Computed effects of mutations in a 72-residue minibinder against a thermonuclease family protein

The target is a thermonuclease family protein from Bacteroidota, and the sequence shown may be one domain of it. All structures and binding effects described here are inferred by computation; none has been observed in an experiment.

Target sequence: MRLKYIVYYLILMFSNCTPALAQSTARVVRVKDGDTYVFRSGARVFTVRLTKVDAPEMKQAFGFTAYQCVNQLLTGKAVEYDSVGKDLYGRVLVSVKLDGKRLDSLLIRNGWAWHYIAYDTETMLDNLMNEAIMTHSGLWACGVNHVCPPWLYRSYNERNRAKYCKGCTNYLLTQK

Starting binder sequence: MSNYFSNYQLEQLYAFAQQVIDKGADEKMKKSLKKYKKELEEFLKKVSDEKTKEITKEVIKIIEEALKVKIQ

Variant 1. The starting design receives two mutations, p.Tyr8Lys and p.Ser32Thr. Tyr8, in the binder's first helix, hydrogen-bonds to the target's Trp114 and the backbone of Val147, and lies against Ile133, Trp140 and Val144. Ser32, in the second helix, hydrogen-bonds to the backbone of the target's Ile117. Predicted affinity is much lower, so the starting design is kept. The model gives no reliable placement for either new side chain. A charged lysine probably suits the largely nonpolar surroundings of position 8 poorly, though the share of p.Ser32Thr is unknown.

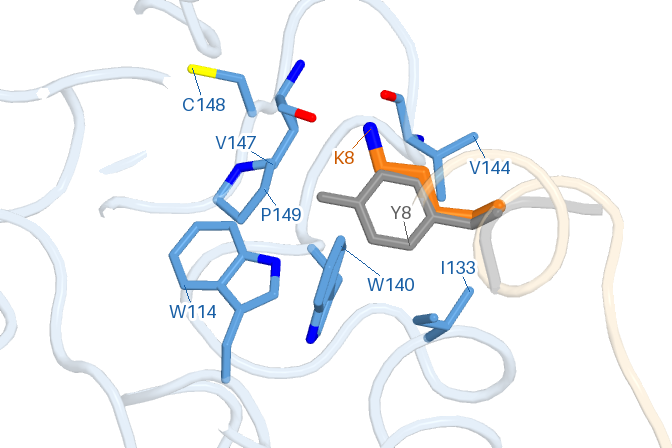
Close-up of p.Tyr8Lys laid onto the earlier design's pose, with the old side chain in gray, the new one in orange and the target's Trp114, Ile133, Trp140, Val144, Val147, Cys148 and Pro149 in blue. Throughout, dashed lines are the polar contacts of just the one model drawn; a bond that most other predictions lack is treated as absent in the text.

Variant 2. The next pair of mutations is p.Ser6Met and p.Tyr8Trp. Ser6, in the loop ahead of the first helix, hydrogen-bonds to the target's Asn130; Tyr8 has the contacts with Trp114, Ile133, Trp140, Val144 and Val147 described above. This variant is predicted to bind more weakly than the best design so far, which remains the starting design. Neither new residue is placed with confidence. Tryptophan is aromatic like tyrosine but larger, so its size may be a problem; the two mutations cannot be separated.

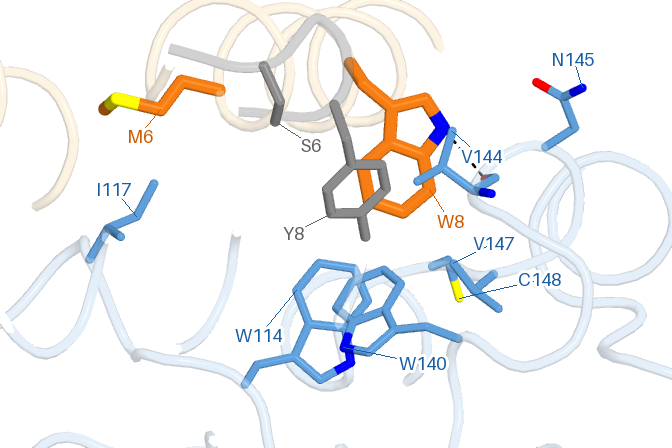
Close-up of p.Tyr8Trp and p.Ser6Met with the target's Trp114, Ile117, Trp140, Val144, Asn145, Val147 and Cys148.

Variant 3. A single mutation, p.Phe16Trp, is made in the first helix, where Phe16 rests against the target's Ile117 and Ala118. The variant is expected to be a weaker binder, and the starting design still stands. The position of Trp16 is uncertain in the model, so there are no contacts to explain the loss. One possible reading is that the larger ring system is too bulky for this spot.

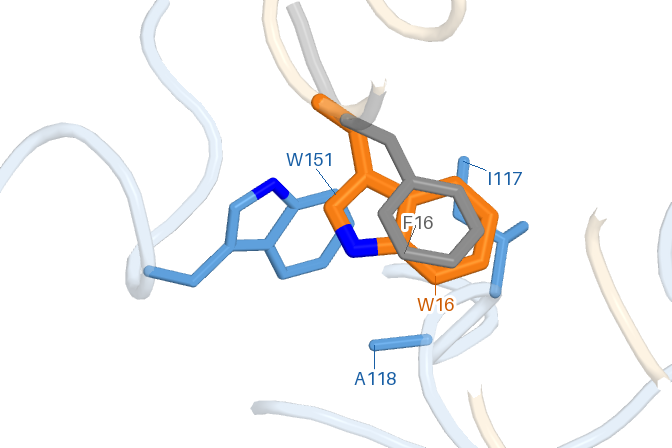
Close-up of p.Phe16Trp with the target's Ile117, Ala118 and Trp151.

Variant 4. The mutation is p.Gln9Met, again in the first helix. Gln9 hydrogen-bonds to the target's Asn130 and to the backbone of its Asp126. Predicted affinity is much higher, and this variant becomes the best design so far. Met9 gives up both hydrogen bonds and lies against Asp126 instead. Elsewhere, the binder's Gln12 now touches the target's Ile117, while Lys35 loses its hydrogen bond to the backbone of Thr121. The gain may come from burying a flexible nonpolar side chain in place of a polar one, although the listed contacts alone hardly account for its size.

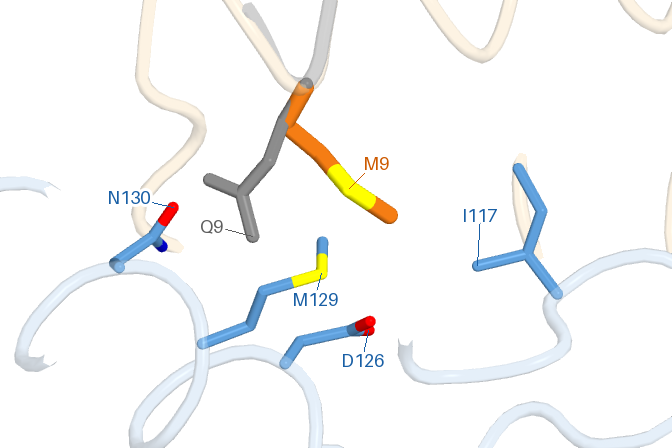
Close-up of p.Gln9Met with the target's Ile117, Asp126, Met129 and Asn130.

Variant 5. The mutation p.Gln19Glu falls near the end of the first helix, where Gln19 lies against the target's Trp151. The variant is predicted to bind more weakly, so the design with Met9 is retained. Glu19 now hydrogen-bonds to the target's Ser155, as does the binder's Lys23, but the contact with Trp151 is gone. It seems that these polar contacts do not make up for the lost packing against an aromatic residue.

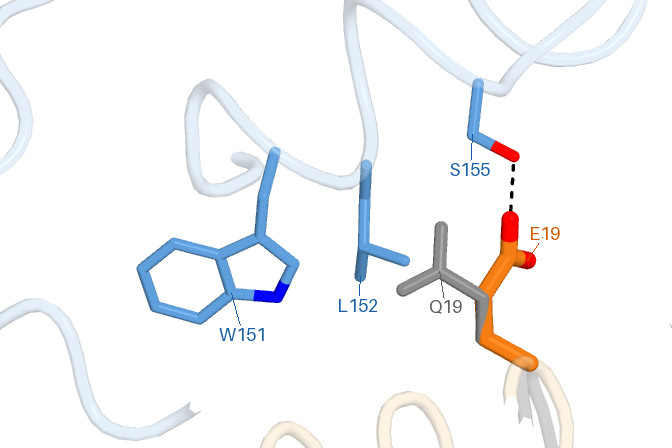
Close-up of p.Gln19Glu with the target's Trp151, Leu152 and Ser155.

Variant 6. Two mutations are combined: p.Met1Leu, at a loop residue with no lasting contact to the target, and p.Met9Glu, at the helix position where Met9 lies against the target's Asp126. The outcome is a much lower predicted affinity, and the best design so far is unchanged. The model places neither new side chain reliably. Glutamate would bring a negative charge towards the negatively charged Asp126, a likely source of repulsion, but p.Met1Leu is not tested by itself.

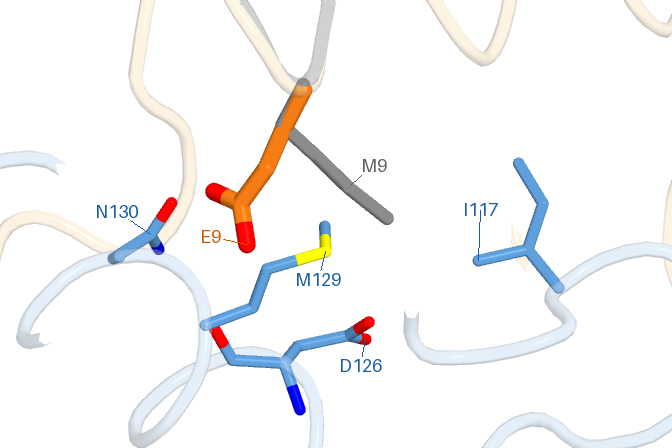
Close-up of p.Met9Glu laid onto the earlier design's pose, with the target's Ile117, Asp126, Met129 and Asn130.

Variant 7. Here p.Phe16Trp is paired with p.Glu39Thr. In the best design so far, Phe16 touches the target's Ile117, Ala118 and Trp151, while Glu39, in the second helix, places a negative charge near the target's Asp126. The pair is expected to be a far weaker binder and is not carried forward. Trp16 keeps Ile117 and Ala118 but loses Trp151, and Thr39 makes no lasting contact. The binder's Gln19 also leaves Trp151 and hydrogen-bonds to Ser155. Reduced packing around Trp151 may contribute; the effect of p.Glu39Thr remains unresolved.

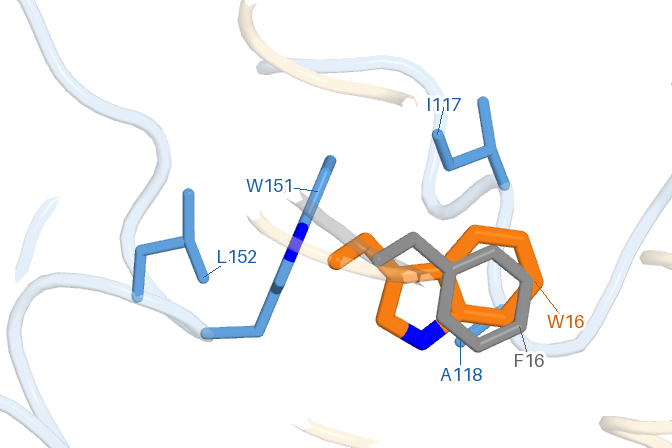
Close-up of p.Phe16Trp with the target's Ile117, Ala118, Trp151 and Leu152.

Variant 8. At the same helix position, the mutation is now p.Phe16Leu, replacing a phenylalanine that contacts the target's Ile117, Ala118 and Trp151. This variant is predicted to bind more tightly and becomes the best design so far. Leu16 reaches the same three target residues, so the contact list does not explain the improvement. A smaller nonpolar side chain may simply fit better here.

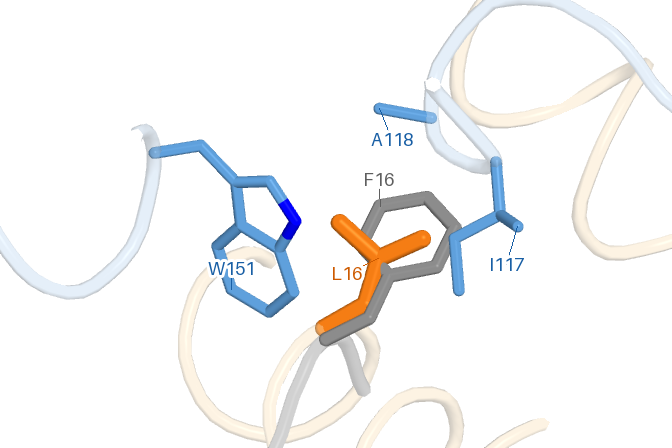
Close-up of p.Phe16Leu with the target's Ile117, Ala118 and Trp151.

Variant 9. The mutations are p.Met9Leu and p.Asp26Ala. Met9 lies against the target's Asp126; Asp26, in the loop between the binder's two helices, both hydrogen-bonds to and packs against the target's Tyr119. Predicted affinity drops sharply, and the best design so far is kept. Neither replacement has a trustworthy position in the model. Alanine cannot supply the side-chain hydrogen bond that Asp26 makes, which is a plausible part of the loss, but the variant does not show how much is due to Leu9.

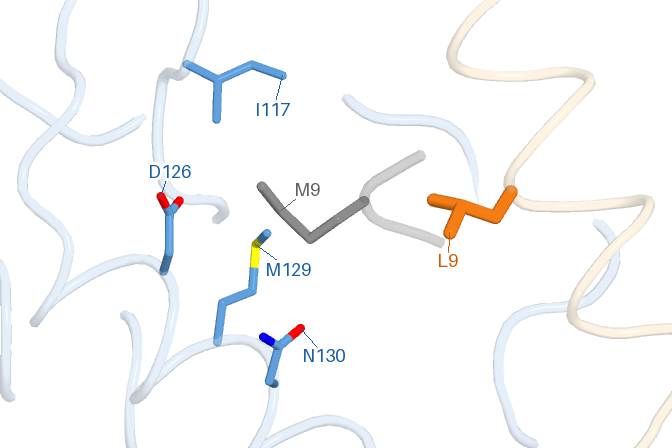
Close-up of p.Met9Leu laid onto the earlier design's pose, with the target's Ile117, Asp126, Met129 and Asn130.

Variant 10. Two first-helix residues change together, p.Tyr8Phe and p.Gln19Phe. Tyr8 hydrogen-bonds to the target's Trp114 and the backbone of Val147 and packs against Ile133, Trp140 and Val144; Gln19 lies against Trp151. The pair is expected to be a stronger binder and is carried forward. Phe8 loses the hydrogen bonds but contacts Trp114, Ile133, Trp140 and Val144, and Phe19 stays on Trp151. The binder's Gln12 moves from Ile117 and Pro149 to Trp114, and Glu39 is no longer close to Asp126. Greater nonpolar character beside aromatic target residues is a likely benefit, though neither mutation can claim it alone.

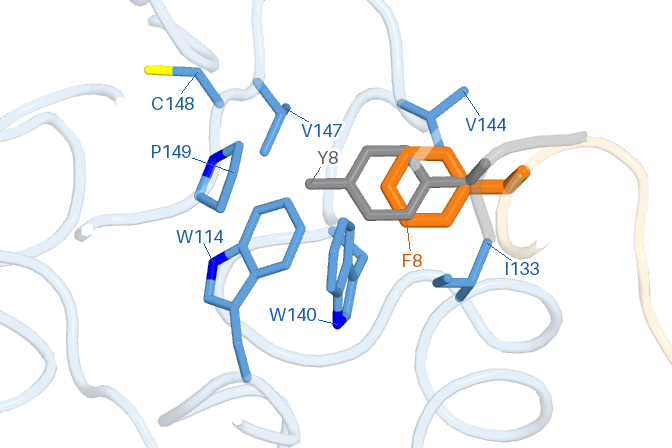
Close-up of p.Tyr8Phe with the target's Trp114, Ile133, Trp140, Val144, Val147, Cys148 and Pro149.

Variant 11. The mutations are p.Gln12Met, in the first helix, where Gln12 touches the target's Trp114, and p.Lys28Ile, in the second helix, where Lys28 rests on Tyr119. Predicted affinity is essentially unchanged, and the best design so far stays in place. Met12 contacts Pro149 as well as Trp114, and Ile28 remains on Tyr119. Phe19 gains contact with Ser155, while Ser32 shifts its hydrogen bond from the backbone of Ile117 to that of Ala118. The extra contacts bring no clear predicted gain, and opposing effects of the two mutations cannot be excluded.

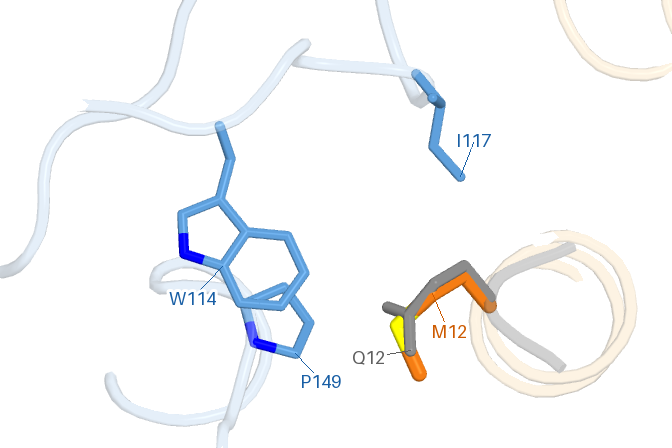
Close-up of p.Gln12Met with the target's Trp114, Ile117 and Pro149.

Variant 12. The mutation p.Leu16Ser replaces the leucine that sits against the target's Ile117, Ala118 and Trp151. The result is predicted to bind far more weakly and is set aside. The binder shifts on the target: Ser16 hydrogen-bonds to Asn130 and touches Met134 instead. Met9 loses Ile117, Phe19 loses Trp151, and Asp26 loses its hydrogen bond to Tyr119. A small polar side chain probably cannot replace the nonpolar contact that leucine provides.

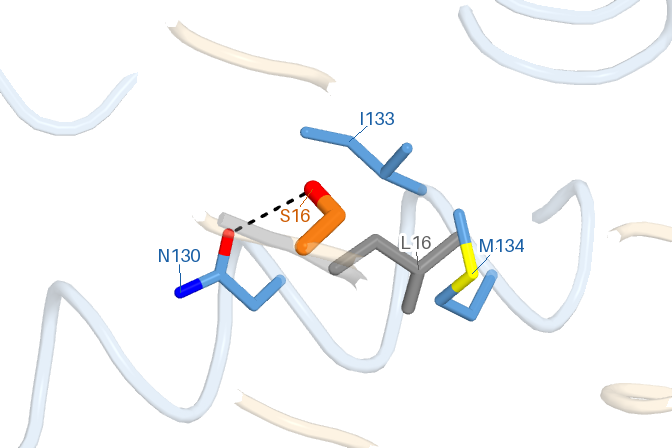
Close-up of p.Leu16Ser, with the old binder laid onto the new pose and the target's Asn130, Ile133 and Met134 shown.

Variant 13. The mutation p.Tyr36Met is in the second helix. Tyr36 packs against the target's Ile117, Thr121 and Asp126 and also hydrogen-bonds to Asp126. Predicted affinity is much lower, leaving the best design so far as it was. Met36 has no dependable placement. Methionine is nonpolar and cannot replace the tyrosine hydroxyl's hydrogen bond to Asp126, which probably matters here.

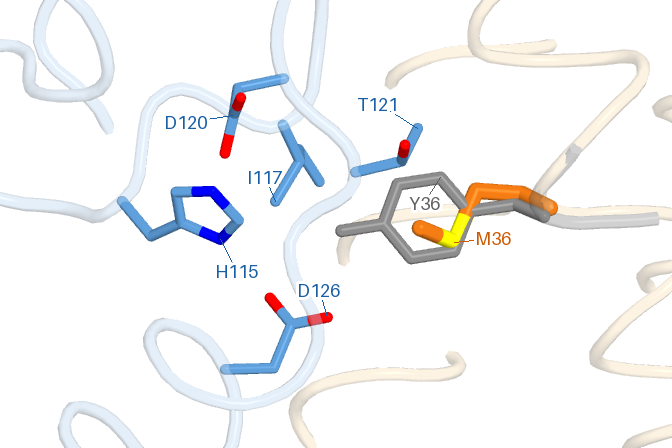
Close-up of p.Tyr36Met with the target's His115, Ile117, Asp120, Thr121 and Asp126.

Variant 14. The mutation p.Lys34Glu reverses a charge in the second helix, at a residue without a lasting contact to the target. The predicted strength of binding hardly moves, and the mutation is not carried forward. Glu34 makes no lasting contact either, which is consistent with a position that has little direct role at the interface.

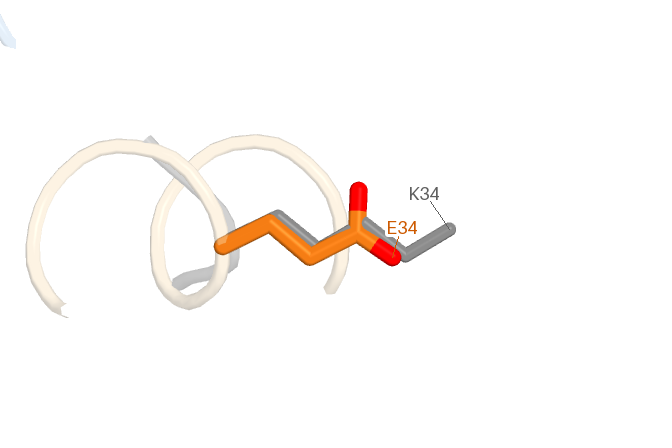
Close-up of p.Lys34Glu, with no target residue close enough to be drawn.

Variant 15. The mutation p.Lys28Asn shortens the second-helix side chain that rests on the target's Tyr119 and removes its charge. The variant is expected to bind about as well as the best design so far, which is retained. Asn28 keeps the contact with Tyr119, suggesting that neither the length nor the charge of lysine is essential here.

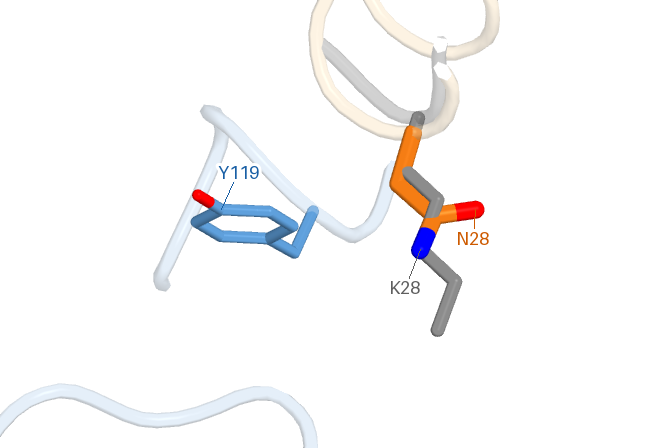
Close-up of p.Lys28Asn with the target's Tyr119.

Variant 16. The mutations are p.Asn3Arg, in the loop ahead of the first helix, and p.Gln12Met. Asn3 has only a marginal contact with the target's Thr123, and Gln12 lies against Trp114. This variant is predicted to bind more tightly and becomes the best design so far. Arg3 forms a salt bridge with Asp126, hydrogen-bonds to Thr123 and the backbone of Thr121, and packs against Thr123 and Asp126. Met12 touches Trp114 and Pro149, while Tyr36 no longer packs against Asp126. The attraction between arginine and Asp126 is a likely contributor, but the pair is not separated.

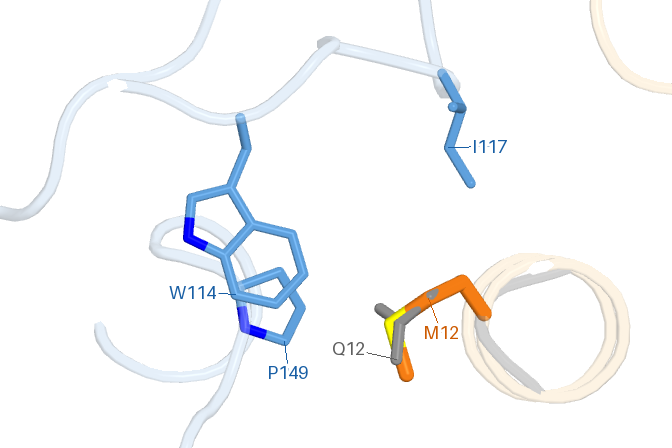
Close-up of p.Gln12Met with the target's Trp114, Ile117 and Pro149.

The last variant is the best design overall. It differs from the starting design by p.Asn3Arg, p.Tyr8Phe, p.Gln9Met, p.Gln12Met, p.Phe16Leu and p.Gln19Phe, and its predicted affinity is much higher.

Final binder sequence: MSRYFSNFMLEMLYALAQFVIDKGADEKMKKSLKKYKKELEEFLKKVSDEKTKEITKEVIKIIEEALKVKIQ

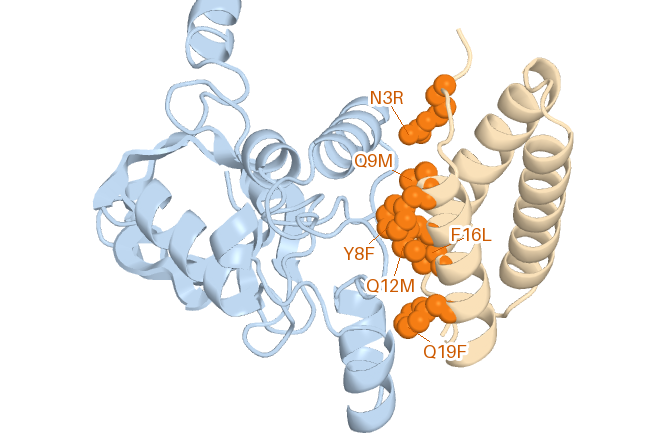
The whole final complex, with the target in pale blue, the binder in pale orange and the side chains that differ from the start as orange spheres.

Taken together, the predictions favor a first helix that presents a nonpolar face to this target. Position 16 has the clearest evidence: a mid-sized nonpolar side chain such as leucine is preferred against Ile117, Ala118 and Trp151, while tryptophan and serine are both disfavored. Methionine is strongly favored over glutamine at position 9; glutamate and leucine appear only in poor pairs, so their own effects are less certain. Phenylalanine at positions 8 and 19 suits the surfaces around Trp114, Trp140 and Trp151, but that support comes from one joint change. Glutamate at 19 is disfavored by itself, and lysine or tryptophan at 8 appears only in weaker pairs. Methionine at 12 is tolerated, with no proven benefit of its own.

Polar groups are favored where they have a definite partner. Tyr36 should be kept for its contacts with Ile117 and Thr121 and its hydrogen bond to Asp126. Arginine at position 3 offers Asp126 an opposite charge, although its benefit is not isolated from that of Met12. Asp26, beside Tyr119, and Ser32, at the backbone of Ile117, are also sensible to keep, but each was changed only alongside another residue. Positions 28 and 34 appear tolerant. The main things to avoid are added negative charge near Asp126, oversized or small polar side chains at position 16, and the loss of packing around Trp151.